Side-chain replacements in a nanobody designed against ribosomal protein bS16

A glycine within a helix, leaving backbone exposed where a side chain would normally stand, distinguished the site on small ribosomal subunit protein bS16 from Lactobacillus acidophilus.

Target sequence: MSVKIRMHRAGAKRKPFYRIVVADSRMPRDGRFIEQVGYYNPVSQPKELKLDEDKIFEWLQKGAQPSDTVRSLLSGAGLMAKLHDAKYNK

Starting nanobody (VHH) sequence: QWQLVESGGGLVQAGGSLRLSCTASGFTFSSYNIGWYRQTAGNEREWVAFILEDGIPSYADSVKGRFTISRDNAKNTVYLQMNSLKPEDTAVYYCAAFRASEPRISHWGQGTPVTVSS

Co-folded model of the target and the binder:
């Protein structure tokens, strides 16, 4: 079983809203998940994104695998560099 | 040859506005995430805002509601509109290009200084 951090689409048909979730990779992308760790509202003005970096970092240290979109978000915020340093430094 | 060139920095009074531009050449701009980072003397570069290749923006808490990032792929340019500027926004602002595959950002511009006087 692998655990992923990925976008989970919610909201209405014409009003998309995304949860950023930790989920079992065997579950449907928009199905049940273990924990919400952020959200993205693409239709608000301004568009709103929030990440719970502490929770995400803990899950990454446990081996959770972010999707490409989530990985890009984390790289831009410096969290992937922080993770790499924590993994390979004492 | 890959280049990122920032412009639009300068001196502005607190409460004022500036618009920074980051223009790219020598690579396919639309396939990259682009971000703005800032640095004061003696400190590490601090994330300010970035916009993913698909248009998802992200902002540091210290600038939410005041700064807006946008991209114009036809002009290979990313803009940072900075409103309601504060003295603590004083820094050198750097543009960067990155992809999901790298843990550390390696493509940086030269920087454009911004000074906000009180």
């Amino acid at each position: 079983m692998s655990v992923k951090i990925r976008m989970h689409r919610a909201g209405a048909k014409r009003k998309p809203f995304y949860r950023i979730v930790v989920a079992d990779s065997r579950m449907p992308r928009d199905g049940r998940f273990i924990e919400q760790v952020g959200y993205y509202n693409p239709v608000s003005q301004p568009k709103e994104l929030k990440l719970d970096e502490d929770k995400i970092f803990e899950w990454l240290q446990k081996g959770a695998q972010p999707s490409d979109t989530v990985r890009s978000l984390l790289s831009g915020a410096g969290l992937m560099a922080k993770l790499h340093d924590a993994k390979y430094n004492k | 040859q890959w280049q990122l060139v920032e412009s639009g920095g300068g001196l502005v009074q607190a409460g004022g506005s500036l618009r920074l531009s980051c223009t790219a050449s020598g690579f396919t701009f639309s396939s990259y995430n682009i971000g703005w980072y800032r640095q004061t003397a003696g400190n590490e570069r601090e994330w300010v805002a970035f916009i993913l290749e698909d248009g998802i923006p992200s902002y540091a808490d210290s600038v939410k509601g005041r700064f807006t990032i946008s991209r114009d792929n036809a002009k290979n340019t990313v803009y940072l509109q900075m409103n309601s500027l504060k003295p603590e926004d004083t820094a050198v602002y750097y543009c960067a290009a990155f992809r999901a595959s790298e843990p550390r950002i390696s493509h940086w511009g030269q920087g454009t200084p911004v000074t906000v006087s009180s």

Every structure, gain, loss and unchanged result described here was estimated by computation rather than measured. Numbering is sequential along each chain, and residues belong to the nanobody unless assigned to the target.

In the starting design, Tyr37, Phe50 and Phe98 surrounded that glycine, target Gly76, while Asn33 hydrogen-bonded to target Ser72. CDR2 reached target Tyr40 and Lys47, and CDR3 extended to target Asp85. Each step modified the incumbent, the best design so far, and replacements were kept only when the variant scored above it.

In step 1, Arg104 to Leu in CDR3 scored far below the incumbent. Arginine had rested against target Ala81 and formed a salt bridge with target Asp85. The variant could not be placed reliably, possibly because leucine cannot supply that charge pairing.

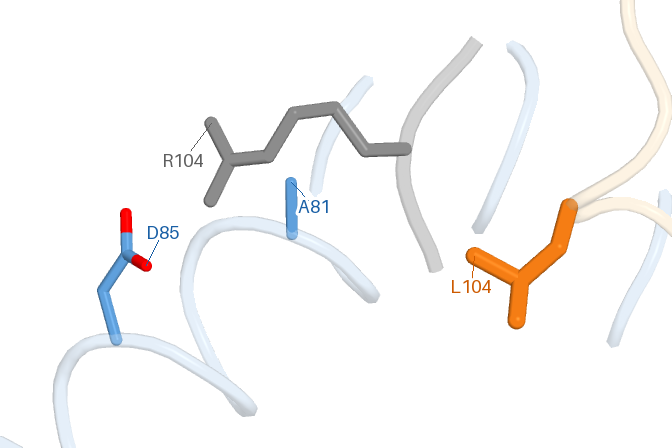
Arg104 to Leu laid onto the earlier pose, with the old side chain gray, the new one orange, and target Ala81 and Asp85 blue. Throughout, dashed lines are the polar contacts of just the one model drawn; some don't hold up in repeat predictions, and the text doesn't count them.

Step 2 combined Pro57 to Ile in CDR2 with Arg99 to Leu in CDR3 and scored above the incumbent, so both were kept. Proline had packed against target Lys47, whereas isoleucine only grazed target Tyr40 and Lys47. Position 99 remained at the fringe of target Ser75, and Tyr59 gained contact with target Pro46. Removing proline may have let CDR2 settle differently, but neither replacement was tested alone.

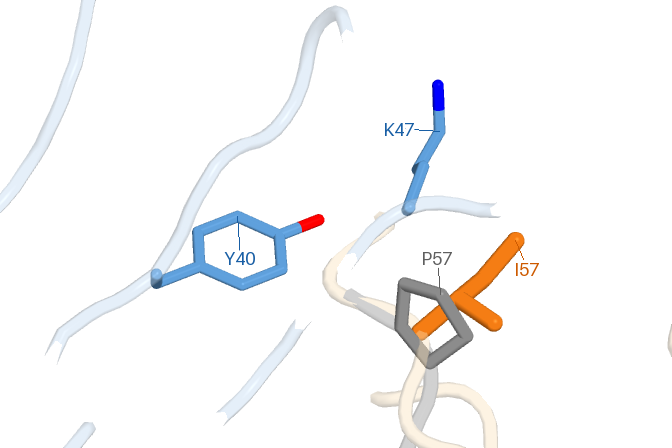
Pro57 to Ile, with target Tyr40 and Lys47.

Leu99 to Lys, in step 3, scored level with the incumbent. Both side chains merely brushed target Ser75, suggesting that charge mattered little at this peripheral position.

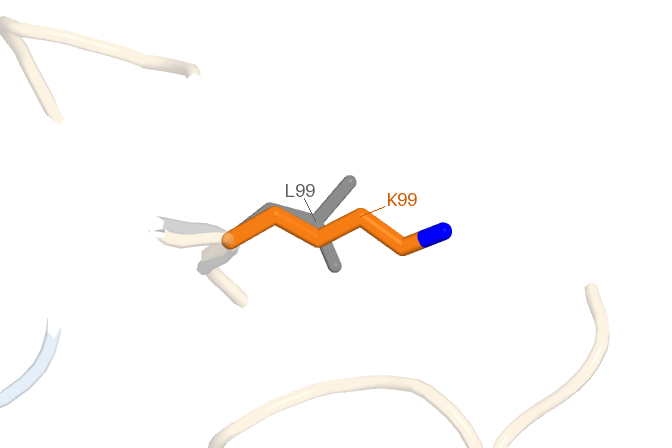
Leu99 to Lys, with no target residue close enough to draw.

At step 4, Phe98 to Trp in CDR3 scored above the incumbent and was retained. Phenylalanine had lain against target Ser75 and Gly76. Tryptophan kept the glycine contact and added a hydrogen bond to the backbone of target Ser72, so its ring NH probably contributed to the gain. Elsewhere, Pro103 met target Met80, while Trp47 lost target Ala77 and Ala100 lost target Ser72.

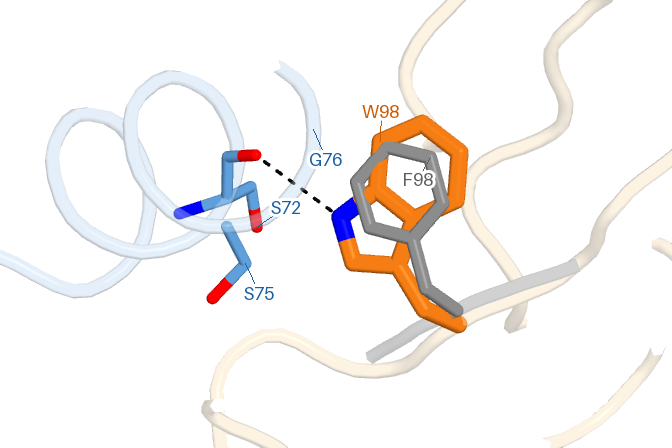
Phe98 to Trp, with target Ser72, Ser75 and Gly76.

Step 5 paired Ile56 to Tyr in CDR2 with Arg104 to Lys and scored far below the incumbent. Isoleucine had contacted target Tyr40, and arginine target Ala81 and Asp85, but the variant yielded no dependable pose. Tyrosine's bulk or lysine's shorter reach could have been responsible.

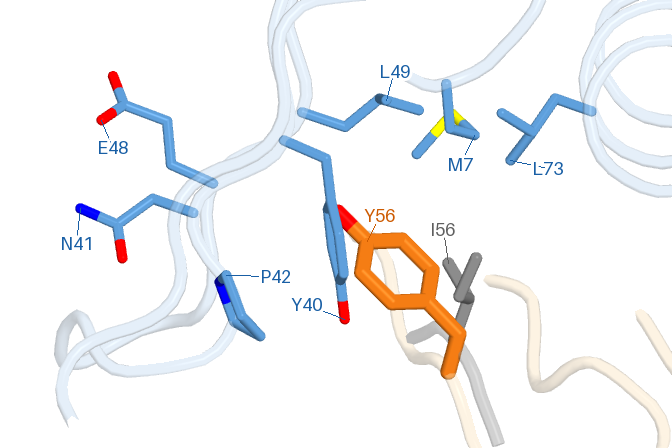
Ile56 to Tyr laid onto the earlier pose, among target residues including Tyr40, Leu49 and Leu73.

Trp98 to Tyr scored below the incumbent in step 6. Tyrosine preserved the hydrogen bond to the backbone of target Ser72 and packed against target Ser72, Ser75 and Gly76, although Ile57 lost target Lys47. The local contacts did not explain the decline.

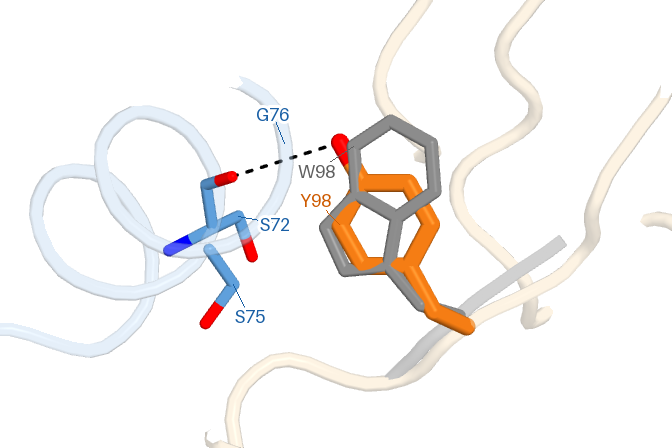
Trp98 to Tyr, with target Ser72, Ser75 and Gly76.

In step 7, Ser58 to Ala in CDR2 scored above the incumbent and was carried forward. Both residues sat against target Leu49, a nonpolar neighbor that plausibly suited a methyl group better than a hydroxyl. Trp47 also recovered target Ala77, and Lys64 formed a salt bridge with target Glu48.

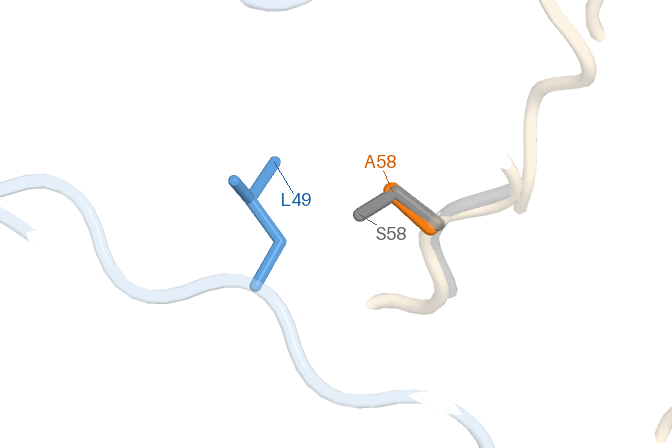
Ser58 to Ala, with target Leu49.

Step 8 introduced Glu102 to Asp and Ile105 to Pro in CDR3, and the pair scored above the incumbent and was kept. Position 102 retained its backbone hydrogen bond to target Ser75. Isoleucine had skimmed target Ser75 and Gly76, while proline skimmed only the serine. Proline might have stiffened the loop, but the contacts offered no explanation and the two effects were not separated.

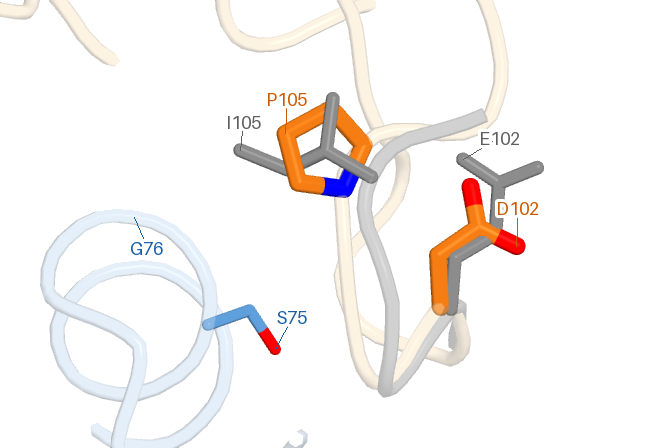
Glu102 to Asp and Ile105 to Pro, with target Ser75 and Gly76.

Glu53 to Lys in CDR2, at step 9, scored about the same as the incumbent. Neither residue touched the target consistently, which probably explained why reversing the charge was tolerated.

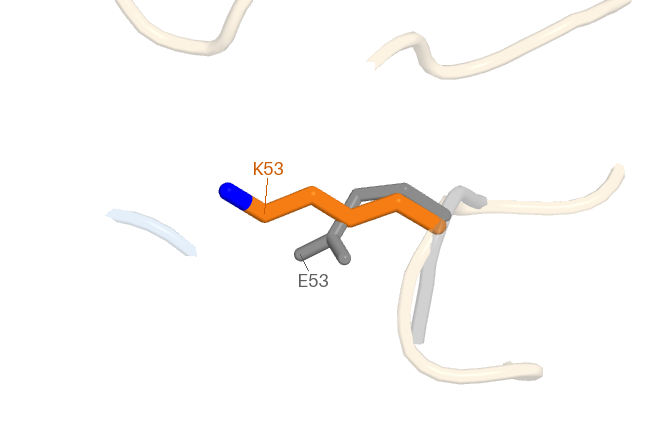
Glu53 to Lys, with no target residue close enough to draw.

In step 10, Asn33 to Leu in CDR1 scored far below the incumbent. The hydrogen bond to target Ser72 gave way to simple packing. Hydrogen bonds from Asp54 to target Thr69 and from Trp98 to target Ser72 also disappeared, as did the contact between Ala100 and target Asp68. The asparagine amide therefore appeared to support a wider polar network that a similarly sized hydrocarbon could not.

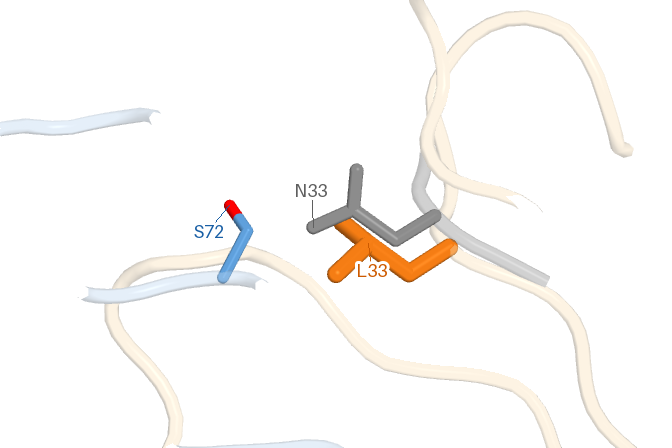
Asn33 to Leu, with target Ser72.

Together, Phe50 to Asn in CDR2 and Ala100 to Tyr in CDR3 scored far below the incumbent in step 11. Phenylalanine had covered target Leu73 and Gly76, and alanine had adjoined target Asp68. The variant's placement was uncertain, and lost nonpolar surface, crowding at position 100, or both may have contributed.

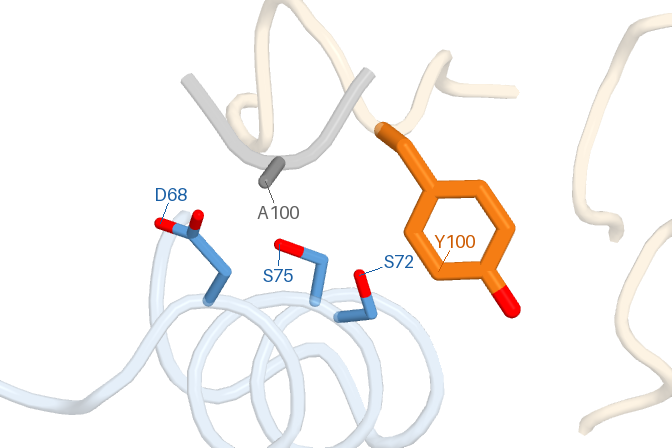
Ala100 to Tyr, with target Asp68, Ser72 and Ser75.

Step 12, Ala100 to Gln with Arg104 to Tyr, scored below the incumbent. The new residues still met target Asp68 and Ala81, respectively, but the salt bridge to target Asp85 was gone, along with the hydrogen bond from Asp54 to target Thr69. The missing charge was a plausible cause, although glutamine could have shared responsibility.

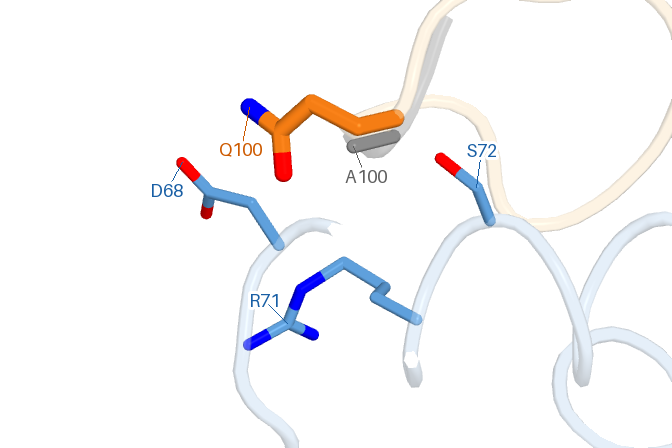
Ala100 to Gln, with target Asp68, Arg71 and Ser72.

At step 13, Leu52 to Met in CDR2 scored below the incumbent. Methionine maintained leucine's contacts with target Ser72 and Leu73, but Phe50 lost its contact with the latter. The branched leucine may have fitted this shared hydrophobic patch better than a longer, flexible chain.

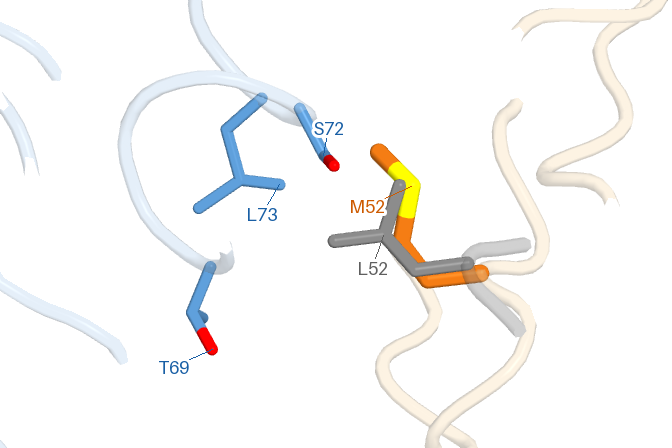
Leu52 to Met, with target Thr69, Ser72 and Leu73.

Ala100 to Leu scored below the incumbent in step 14. Leucine kept the contact with target Asp68 and added one with target Arg71. The extra contact brought no benefit, perhaps because a larger nonpolar group shielded these charged residues from water.

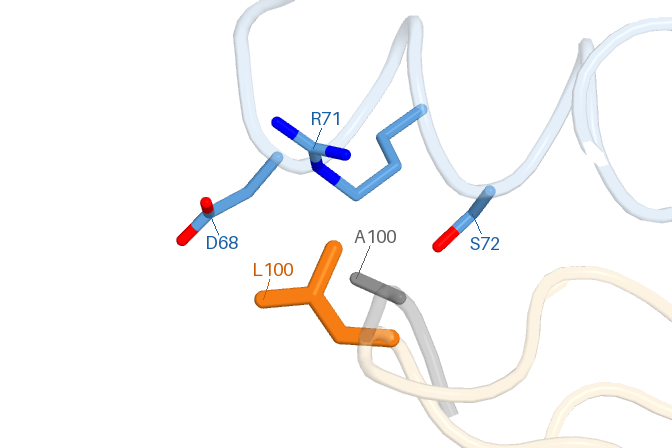
Ala100 to Leu, with target Asp68, Arg71 and Ser72.

In step 15, Phe50 to His scored far below the incumbent. Packing against target Leu73 and Gly76 dwindled to glancing contact with target Leu49 and Leu73. Trp47 lost target Ala77, although Ala100 reached target Arg71. The smaller, more polar ring apparently could not cover the nonpolar center of the site.

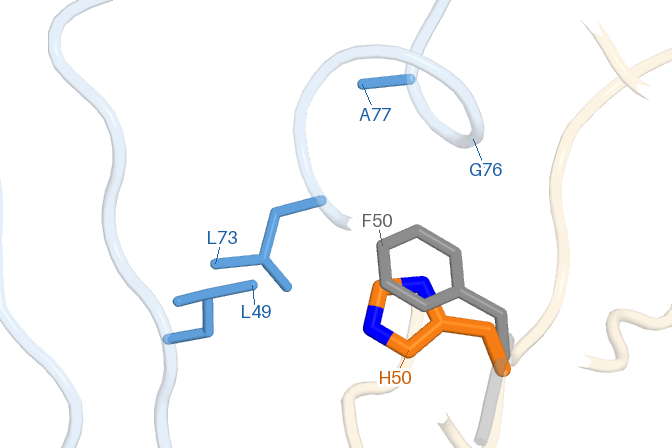
Phe50 to His, with target Leu49, Leu73, Gly76 and Ala77.

Step 16 joined Ile57 to Leu with Ala100 to Leu and scored far below the incumbent. Position 57 still contacted target Lys47 but lost its backbone hydrogen bond to target Tyr40, and Tyr59 separated from target Pro46. Leu100 lay against target Asp68 and Arg71, adding a backbone hydrogen bond to the arginine. Because Ala100 to Leu alone had cost less, the further decline pointed to Leu57, possibly through a disturbed CDR2 backbone.

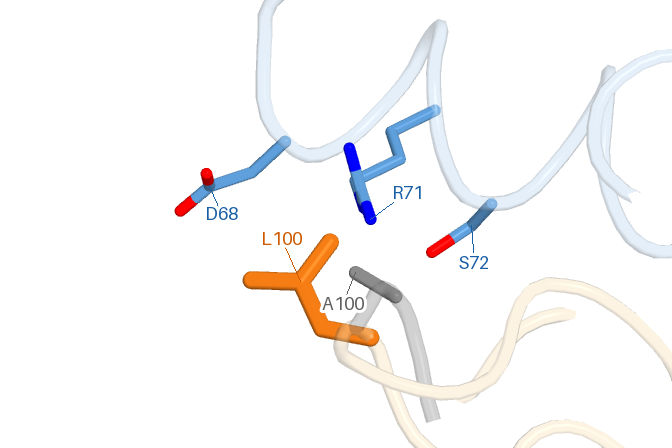
Ala100 to Leu, with target Asp68, Arg71 and Ser72.

Ile56 to Thr, in step 17, scored below the incumbent. Threonine retained target Tyr40 and added target Lys47, but the nanobody shifted. Asn33 and Leu52 lost their interactions with target Ser72, and Phe50 traded target Leu73 for target Leu49. Trp47 met target Glu53, while Glu44 approached the like-charged target Asp85. Isoleucine's larger nonpolar surface may have helped hold the earlier orientation.

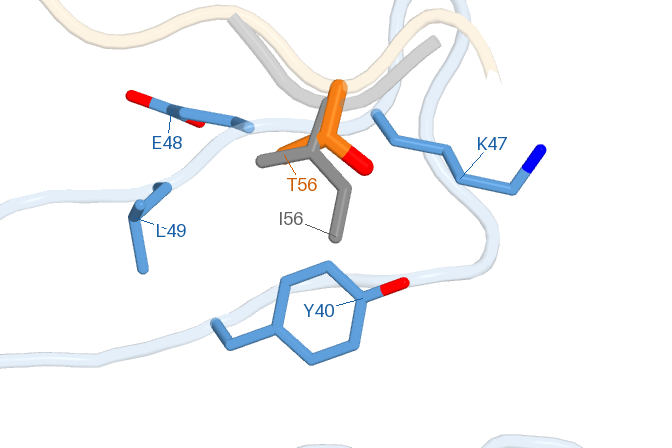
Ile56 to Thr, with the old binder laid onto the new pose beside target Tyr40, Lys47, Glu48 and Leu49.

In step 18, Glu53 to Lys with Asp102 to Ser scored on a par with the incumbent. Position 53 again lacked a persistent target contact, and position 102 kept its backbone hydrogen bond to target Ser75.

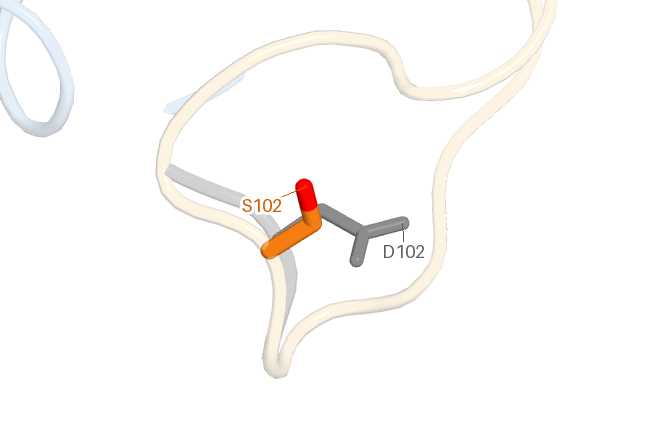
Asp102 to Ser, with no target residue close enough to draw.

Asp102 to Ser alone, in step 19, scored level with the incumbent. The hydrogen bond to target Ser75 persisted, presumably because it came from the main chain and needed no acidic side chain.

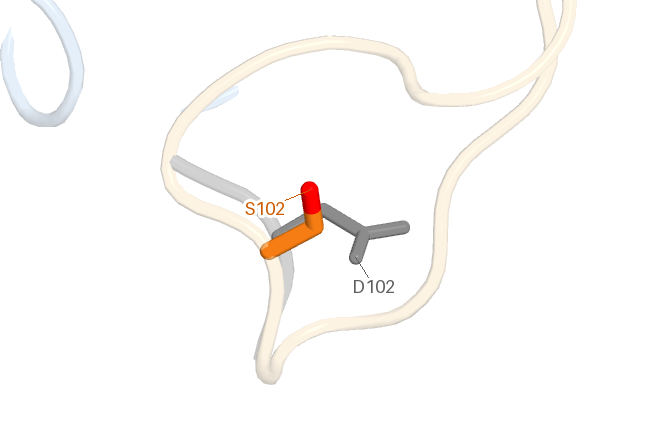
Asp102 to Ser, with no target residue within drawing range.

The design from step 8 was the best overall and scored far above the start. It carried Pro57 to Ile, Ser58 to Ala, Phe98 to Trp, Arg99 to Leu, Glu102 to Asp and Ile105 to Pro.

Final sequence: QWQLVESGGGLVQAGGSLRLSCTASGFTFSSYNIGWYRQTAGNEREWVAFILEDGIIAYADSVKGRFTISRDNAKNTVYLQMNSLKPEDTAVYYCAAWLASDPRPSHWGQGTPVTVSS

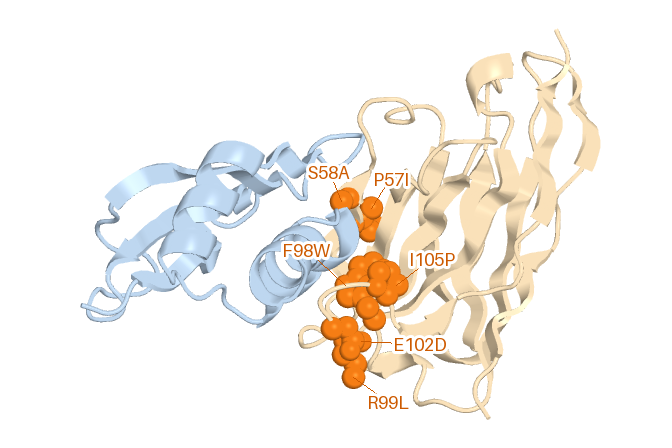
The final complex, with the target pale blue, the binder pale orange and side chains that differ from the start as orange spheres.

The final interface was predicted with confidence. Within the framework, Tyr37 hydrogen-bonded to the backbone of target Gly76, and Asp61 formed a salt bridge with target Lys50. Lys64 now rested on target Pro46, near the like charge of target Lys50.

Overall, the predictions favored a hydrophobic center bordered by well-placed polar groups. Phe50 and Leu52 covered the helix around target Leu73, the Asn33 amide and Trp98 indole hydrogen-bonded to target Ser72, and Arg104 paired with target Asp85. Along target Tyr40, Lys47 and Leu49, they favored nonpolar, beta-branched isoleucines at positions 56 and 57, followed by a small alanine. Positions 53, 99 and 102 tolerated the charge changes tried. The predictions argued against polar replacements at positions 50 and 56, enlarging Ala100, or removing the hydrogen-bonding group at 33 or the positive charge at 104.